The starting design was a 124-residue nanobody modelled against an immunity protein 35 domain-containing protein from Betaproteobacteria.

Target sequence: MTLDLSAAKRLALEYLAEQQAQPGGVPCAIVDSRVVEDNEGWYFAYQSVEFLTTGDINASLVGNWPVFVSRDGLRVGPRRPDKLR

Starting nanobody: QVKLEESGGGLVQAGGSLRLSCAASERLPDTSLVAWFRQAPGAEREFVAVIILADGVAYYADSVKGRFTISRDNAKVTVYLQMNNLKREDTAVYFCAVDESPGFSLRPEDFDYWGQGTQVTVSS

In silico complex, binder last:
């Protein structure tokens, strides 16, 4: 069984919510126009809500690899994607 | 190899406007980030604005929000930075940069291609 984008995004959001609940965690949002799909699944780029709404660069996450969601939904977590050339 | 060329810099009085251009040597992938950074003498390179080429959605540093606008042409070869109500603090070398990797990190180290920069000087 394979997920569609909406189901994959829901899993990515659940993952981010778990990360946000950790000490020092901050609210994050998926940047929908940066979402990429390959044959293995989806890469959901995200950033802190504070940066996305205010532009305060001190609130911006760095080194925040996209949340990867596999097509079967069994693998969810950060993954460094290949370049899109 | 993508090459980036900035233009439009110069000397302007405070309160004035300039429009910077960043021309890419070839069409960029739709998923690219194109950003402007700036660096004043003795300072670290600082984020100014970014546009996602796919849908034109833009984000701005708080120091320029409401005064600067980043935009793109339909061919996605040229990105612009319209700078209005310029202040002395905006004086810097402005760099265009491109990140072709999926993700959304605005560290200079995460950008793949850089222009050589164009000087903007705002006189009091």
């Amino acid at each position: 069984m394979t997920l569609d984008l909406s189901a994959a995004k829901r899993l990515a959001l659940e993952y981010l919510a778990e990360q946000q609940a950790q000490p020092g965690g901050v609210p994050c949002a998926i940047v929908d126009s940066r979402v990429v799909e390959d044959n293995e699944g989806w890469y959901f780029a995200y950033q802190s809500v504070e940066f996305l709404t205010t532009g305060d660069i001190n609130a911006s996450l760095v080194g925040n690899w996209p949340v990867f969601v596999s097509r079967d939904g069994l693998r969810v977590g950060p993954r460094r994607p290949d370049k899109l050339r | 190899q993508v090459k980036l060329e900035e233009s439009g810099g110069g000397l302007v009085q405070a309160g004035g406007s300039l429009r910077l251009s960043c021309a890419a040597s070839e069409r960029l992938p739709d998923t690219s980030l194109v950003a402007w950074f700036r660096q004043a003498p003795g300072a670290e390179r600082e984020f100014v604005a970014v546009i996602i080429l796919a849908d034109g959605v833009a984000y701005y540093a708080d120091s320029v929000k409401g005064r600067f606008t980043i935009s793109r042409d339909n061919a996605k070869v040229t990105v612009y930075l319209q700078m209005n109500n310029l202040k002395r603090e905006d004086t810097a070398v402005y760099f265009c940069a491109v990140d072709e990797s999926p993700g959304f990190s605005l560290r200079p180290e995460d950008f793949d291609y850089w222009g050589q920069g164009t000087q903007v000087t705002v006189s009091s």

All structures and binding outcomes here were computed by a model rather than measured. Numbering is sequential along each chain and follows no antibody scheme.

The nanobody surrounded target R34, with D99 forming a salt bridge, T31, S101 and G103 making backbone hydrogen bonds, and L33 and I52 lying against it. Nearby, binder D55 hydrogen-bonded to target S33. Binder F47, Y59 and L106 covered a hydrophobic patch of target F51, L52 and I57. In CDR3, the backbone of F104 bonded to target Q47 and N64, while binder E100 and D112 paired with target R85 and K83.

Each variant was made from the best design so far, the incumbent, and compared with it.

## Variant 1

L106A/R107L/Y113Q greatly reduced predicted binding. Binder L106 had rested on target F51 and binder R107 on target V62, while binder Y113 only grazed target R85. The variant could not be placed reliably. Lost hydrophobic cover over F51 may have contributed, but no replacement was tested alone.

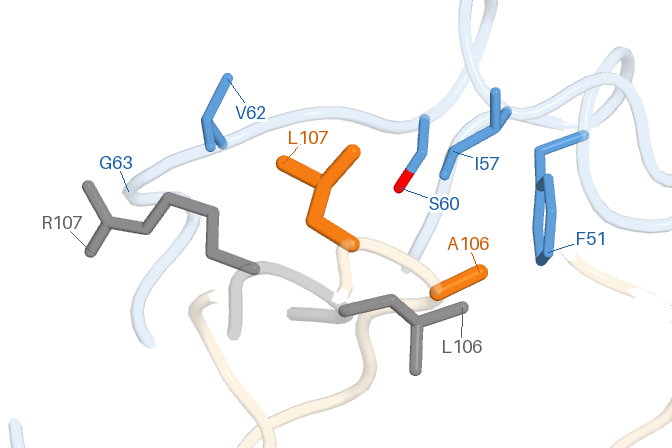
L106A and R107L are shown near target F51 and V62, with old side chains gray, new ones orange and target residues blue. Here and below, any dashes link polar atoms that lie close in one sampled model; the discussion ignores those that don't recur across predictions.

## Variant 2

S101M left predicted binding essentially unchanged and was not kept. Methionine preserved the backbone hydrogen bond to target R34 and added packing against target P81, D82 and K83, so extra contact did not in itself bring a gain.

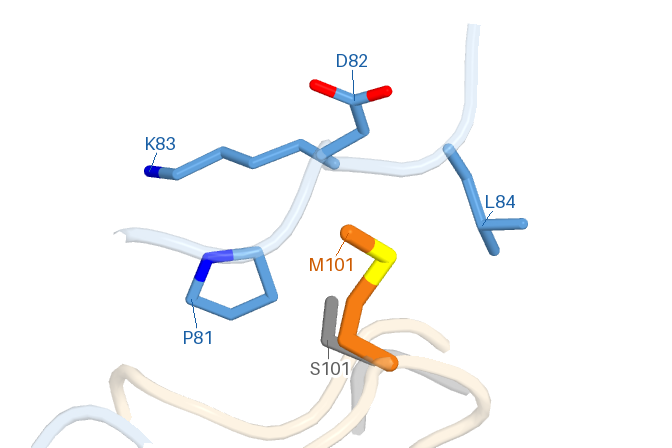
S101M is shown beside target P81, D82 and K83.

## Variant 3

With D99E/S101N, the nanobody was far less likely to bind, by the model. Both original residues had engaged target R34, and no dependable pose remained. Glutamate keeps the charge but is longer, which may have misaligned the salt bridge, although the asparagine could equally have been responsible.

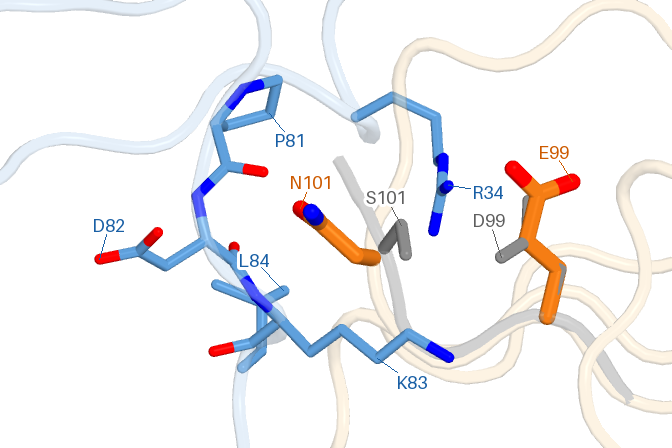
D99E and S101N are overlaid on the incumbent's pose near target R34 and P81.

## Variant 4

S101N/S105G/D112T sharply reduced predicted binding and left the pose uncertain. Threonine could not reproduce the salt bridge from binder D112 to target K83, and glycine may have loosened CDR3 where S105 had skimmed target L61 to N64. S101N, shared with the previous variant, also remained a suspect.

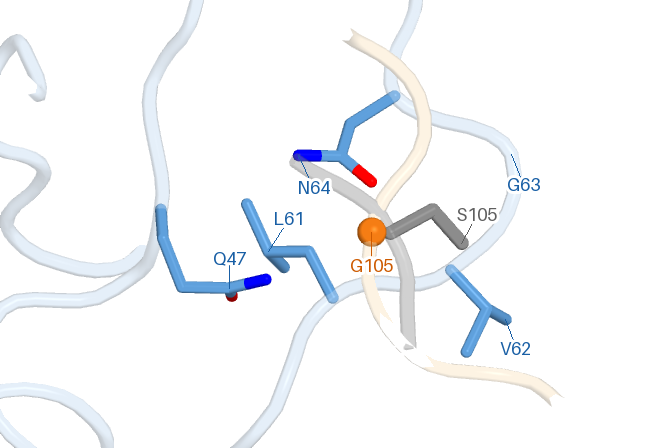
S105G is overlaid on the incumbent's pose beside target L61 to N64.

## Variant 5

Predicted binding fell steeply with Y59F/G103A/F104I. Binder Y59 had covered target F51 and L52, and the binder's G103 and F104 had made backbone bonds to target R34, Q47 and N64. An added methyl group beside a β-branched residue might have distorted this stretch of CDR3, but there was no reliable structure to show it.

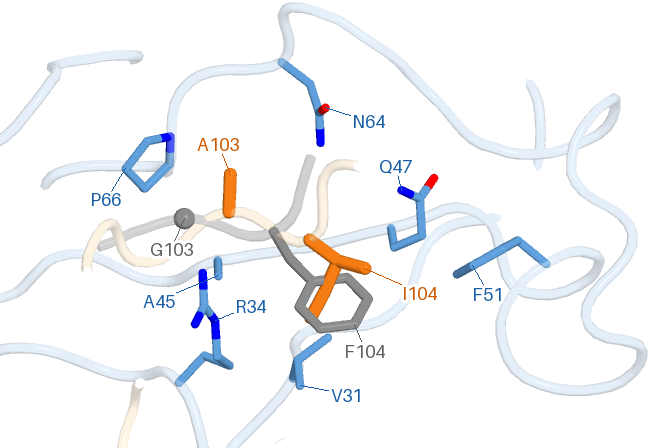
G103A and F104I are shown among target V31, R34, Q47 and N64.

## Variant 6

T31S made no appreciable difference to predicted binding, and the starting design remained the incumbent. Serine retained the backbone bond to target R34, suggesting that threonine's methyl group was dispensable at this stage. Binder D62 also ceased to lie close to the like-charged target D56, without evident benefit.

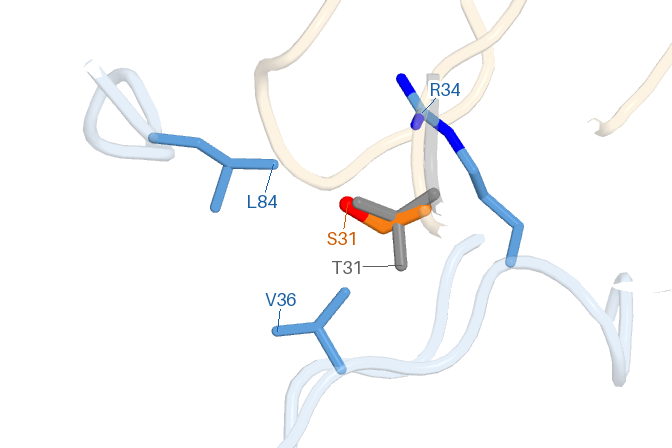
T31S is shown near target R34 and V36.

## Variant 7

P29F/P108A improved predicted binding, and both replacements were carried forward. Neither proline had made steady contact with the target. The new F29 in CDR1 lay against target L84 and R85, whose aliphatic portions suit an aromatic ring, while binder A108 remained out of steady contact. Binder D99 gained a backbone bond to target R34, and binder K65 lost its bond to target T53. The ring offered the simplest explanation, though an effect of P108A on loop shape could not be excluded.

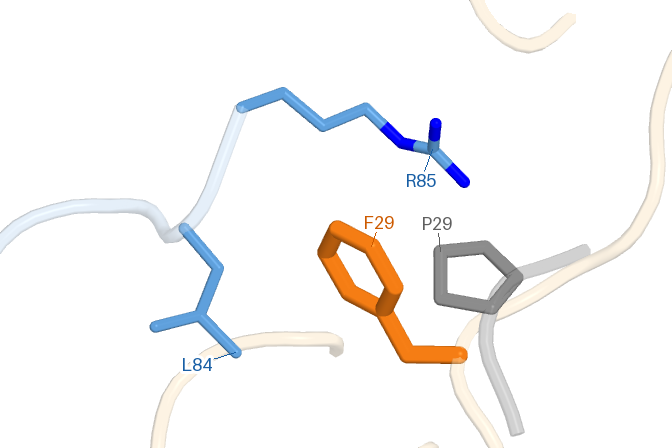
P29F is shown beside target L84 and R85.

## Variant 8

F29I/E100K reduced predicted binding. Isoleucine scarcely reached target L84, and lysine gave up the salt bridge from binder E100 to target R85. Binder V2, E26 and R27 lost their hold on R85 too. The smaller side chain and reversed charge probably combined to release the target's positively charged tail.

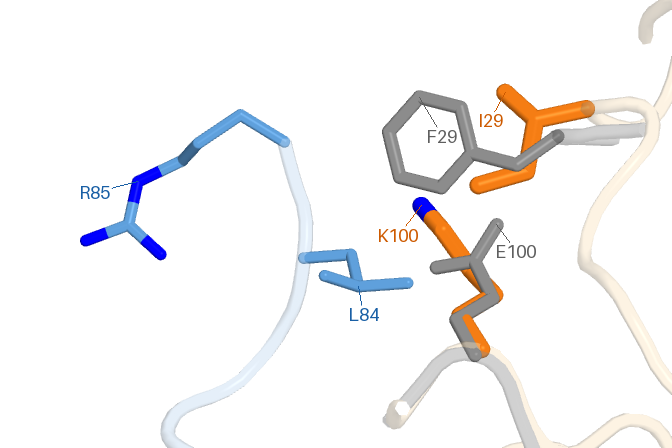
F29I and E100K are shown near target L84 and R85.

## Variant 9

P102N made the nanobody more likely to bind, by the model, and gave the new incumbent. Proline had touched target V36, Y43 and P81, whereas asparagine lay against target R80. Binder S101 lost its backbone bond to target R34 but gained contact with target P81, and binder T31 now packed against R34. Removing the rigid proline ring may have let CDR3 settle differently, with a polar amide suited to the neighbouring arginine.

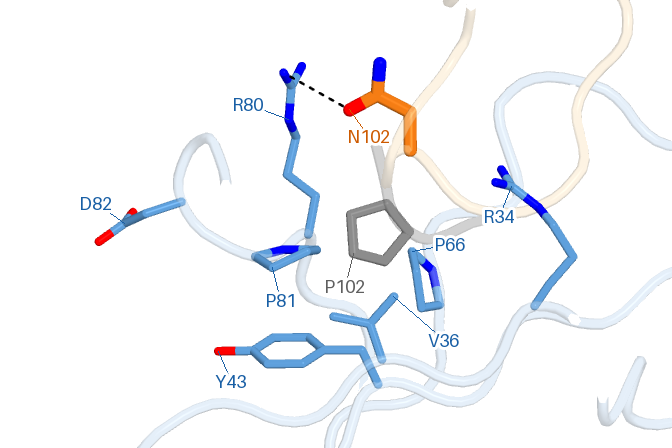
P102N is shown among target V36, Y43, R80 and P81.

## Variant 10

Y59G/S101Y greatly reduced predicted binding. Without its ring, binder position 59 lost target L52 and barely reached target F51. Tyrosine at binder position 101 kept contact with target L84 but not P81. Uncovering the hydrophobic patch was a plausible cause, although the two effects were not separated.

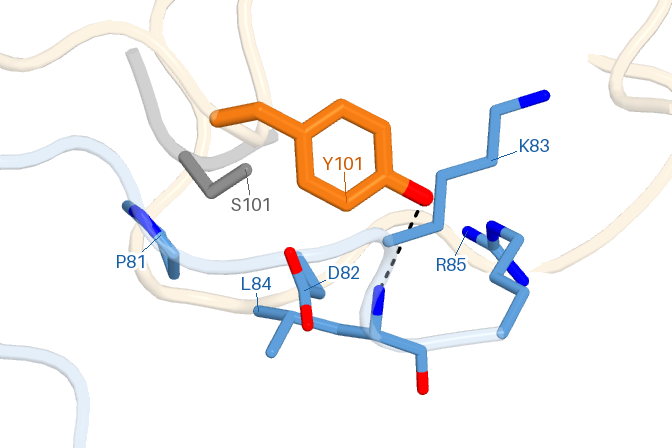
S101Y is shown beside target P81 to R85.

## Variant 11

Predicted binding improved with A54G/S101M/F111Y, and all three replacements were kept. Binder S101 had touched target P81 and L84, but methionine reached into a largely nonpolar pocket formed by target R34, V36, A45, P66 and P81. Neither G54 nor Y111 of the binder made steady target contact.

In variant 2, the same methionine had lain along target P81 to K83 to no advantage. P102N may since have opened the pocket by moving the neighbouring side chain off target V36, although indirect help from A54G or F111Y was also possible. A replacement can thus be worth retesting after its surroundings change.

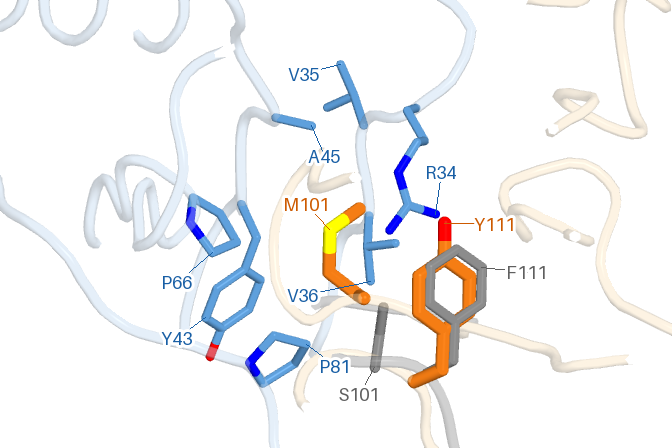
S101M and F111Y are shown with target R34, V36, A45, P66 and P81.

## Variant 12

D55H alone cut predicted binding sharply. Aspartate in CDR2 had both touched and hydrogen-bonded to target S33, and with histidine no trustworthy pose emerged. A compact carboxylate is a good partner for serine, and the bulkier, mostly neutral ring presumably could not substitute.

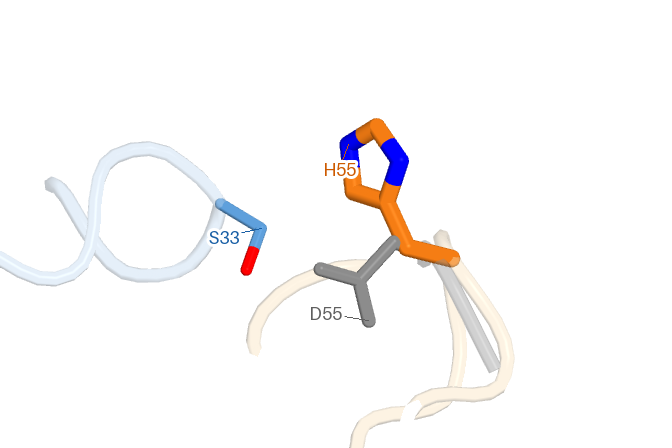
D55H is overlaid on the incumbent's pose beside target S33.

## Variant 13

T31N left the nanobody much less likely to bind, by the model, and its placement uncertain. Threonine had made a backbone bond to target R34 and fitted against both R34 and V36. Since serine had been tolerated earlier, the site probably accepted a small hydroxyl side chain more readily than a longer amide.

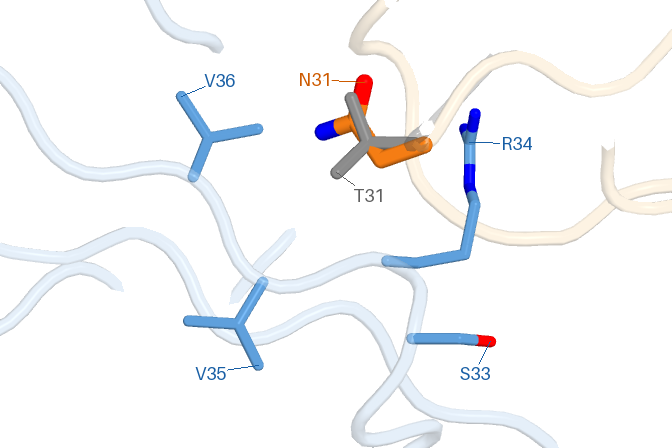
T31N is shown beside target S33 to V36.

## Variant 14

M101Y reduced predicted binding. Tyrosine retained methionine's packing partners, added target Y43, and hydrogen-bonded to the backbone of target R34, Y43 and A45. These contacts did not explain the decline, though a rigid ring may have fitted less comfortably than a flexible chain.

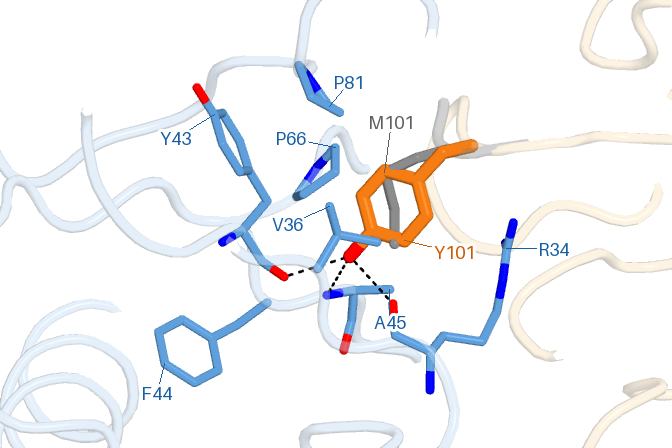
M101Y is shown among target R34, V36, Y43 and A45.

## Variant 15

F104Y caused a large drop in predicted binding. Phenylalanine had nestled against target V31 and F51 while its backbone bonded to target Q47 and N64. Adding just a hydroxyl left no reliable pose, suggesting that this site lacked either room or a partner for the polar group.

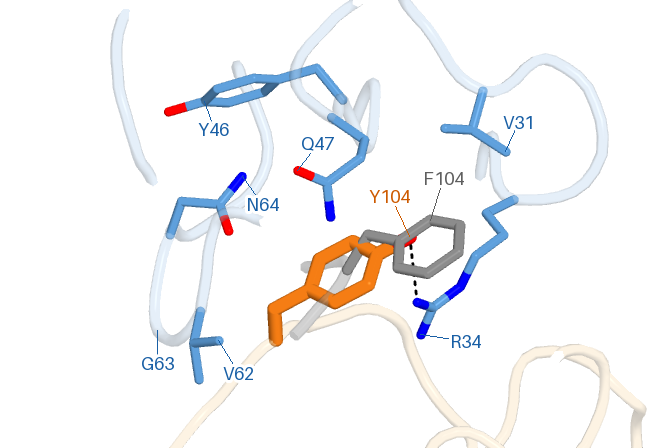
F104Y is shown near target V31, Q47 and N64.

## Variant 16

With G103N/Y113R, predicted binding was greatly reduced and the complex could not be modelled confidently. Binder G103 had bonded through its backbone to target R34, whereas binder Y113 had only brushed target R85. The loop may have needed glycine's conformational freedom, consistent with variant 5, but the new arginine could also have repelled R85.

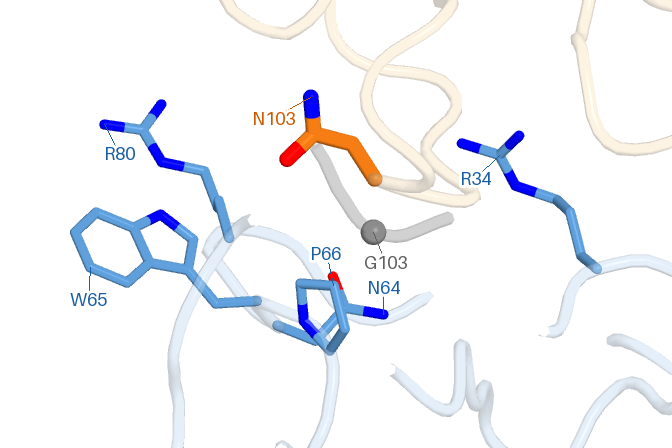
G103N is overlaid on the incumbent's pose near target R34 and N64.

## Variant 17

D99S severely reduced predicted binding. Aspartate had held target R34 through both a salt bridge and a backbone bond, and the serine variant had no convincing pose. The result pointed to a need for negative charge here, while variant 3 had hinted that length mattered too.

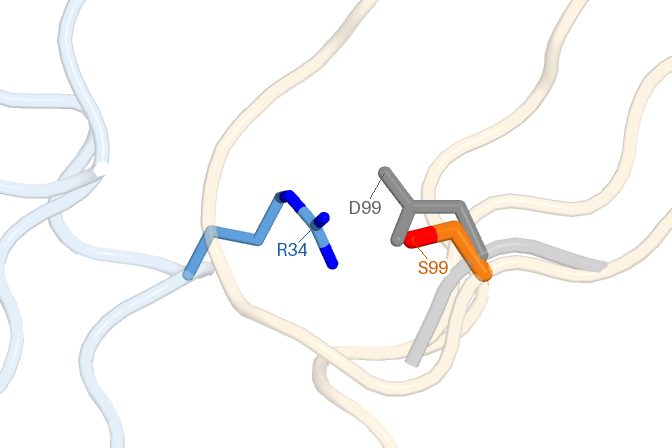
D99S is overlaid on the incumbent's pose beside target R34.

## Variant 18

T31I/S32N/N102Y made binding far less likely, by the model, with no dependable structure. Binder T31 had fitted against target R34 and V36, binder S32 had grazed R34, and binder N102 had hydrogen-bonded to target R80. All three replacements added bulk, so crowding or loss of the R80 bond could have accounted for the result.

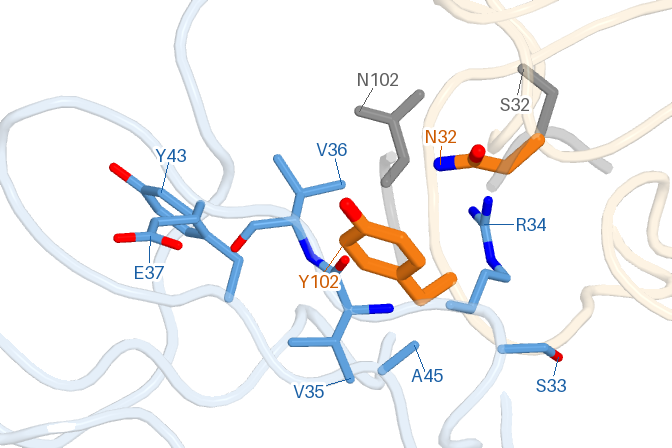
S32N and N102Y are overlaid on the incumbent's pose near target R34, V36 and Y43.

## The final design and the target's preferences

The best design was variant 11, which carried P29F/A54G/S101M/P102N/P108A/F111Y relative to the start. Its predicted binding was greatly improved, and its interface was modelled with confidence.

Final sequence: QVKLEESGGGLVQAGGSLRLSCAASERLFDTSLVAWFRQAPGAEREFVAVIILGDGVAYYADSVKGRFTISRDNAKVTVYLQMNNLKREDTAVYFCAVDEMNGFSLRAEDYDYWGQGTQVTVSS

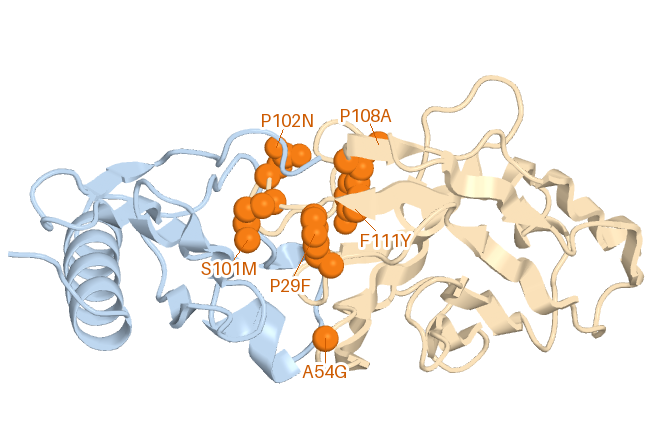
The final complex is shown with the target pale blue, the binder pale orange and side chains that differ from the start as orange spheres.

The predictions favored a binder that enclosed target R34 with aspartate at 99, a small hydroxyl residue at 31 and probably glycine at 103, and met target S33 with aspartate at 55. They favored phenylalanine at binder position 104 against target V31 and F51, with binder Y59 and L106 apparently helping to cover the hydrophobic patch. Asparagine at binder position 102 suited target R80, and alongside it, flexible methionine at 101 suited the pocket around target V36 and P66. The target's K83 to R85 tail appeared to prefer an aromatic ring at binder position 29 and acidic residues at 100 and 112, although that evidence came from combined replacements.

By the same predictions, the changes to avoid in the binder were removing the acids at 55 or 99, placing positive charge near the target's tail, and enlarging the side chains at 31, 101 or 104 beyond those of the final design.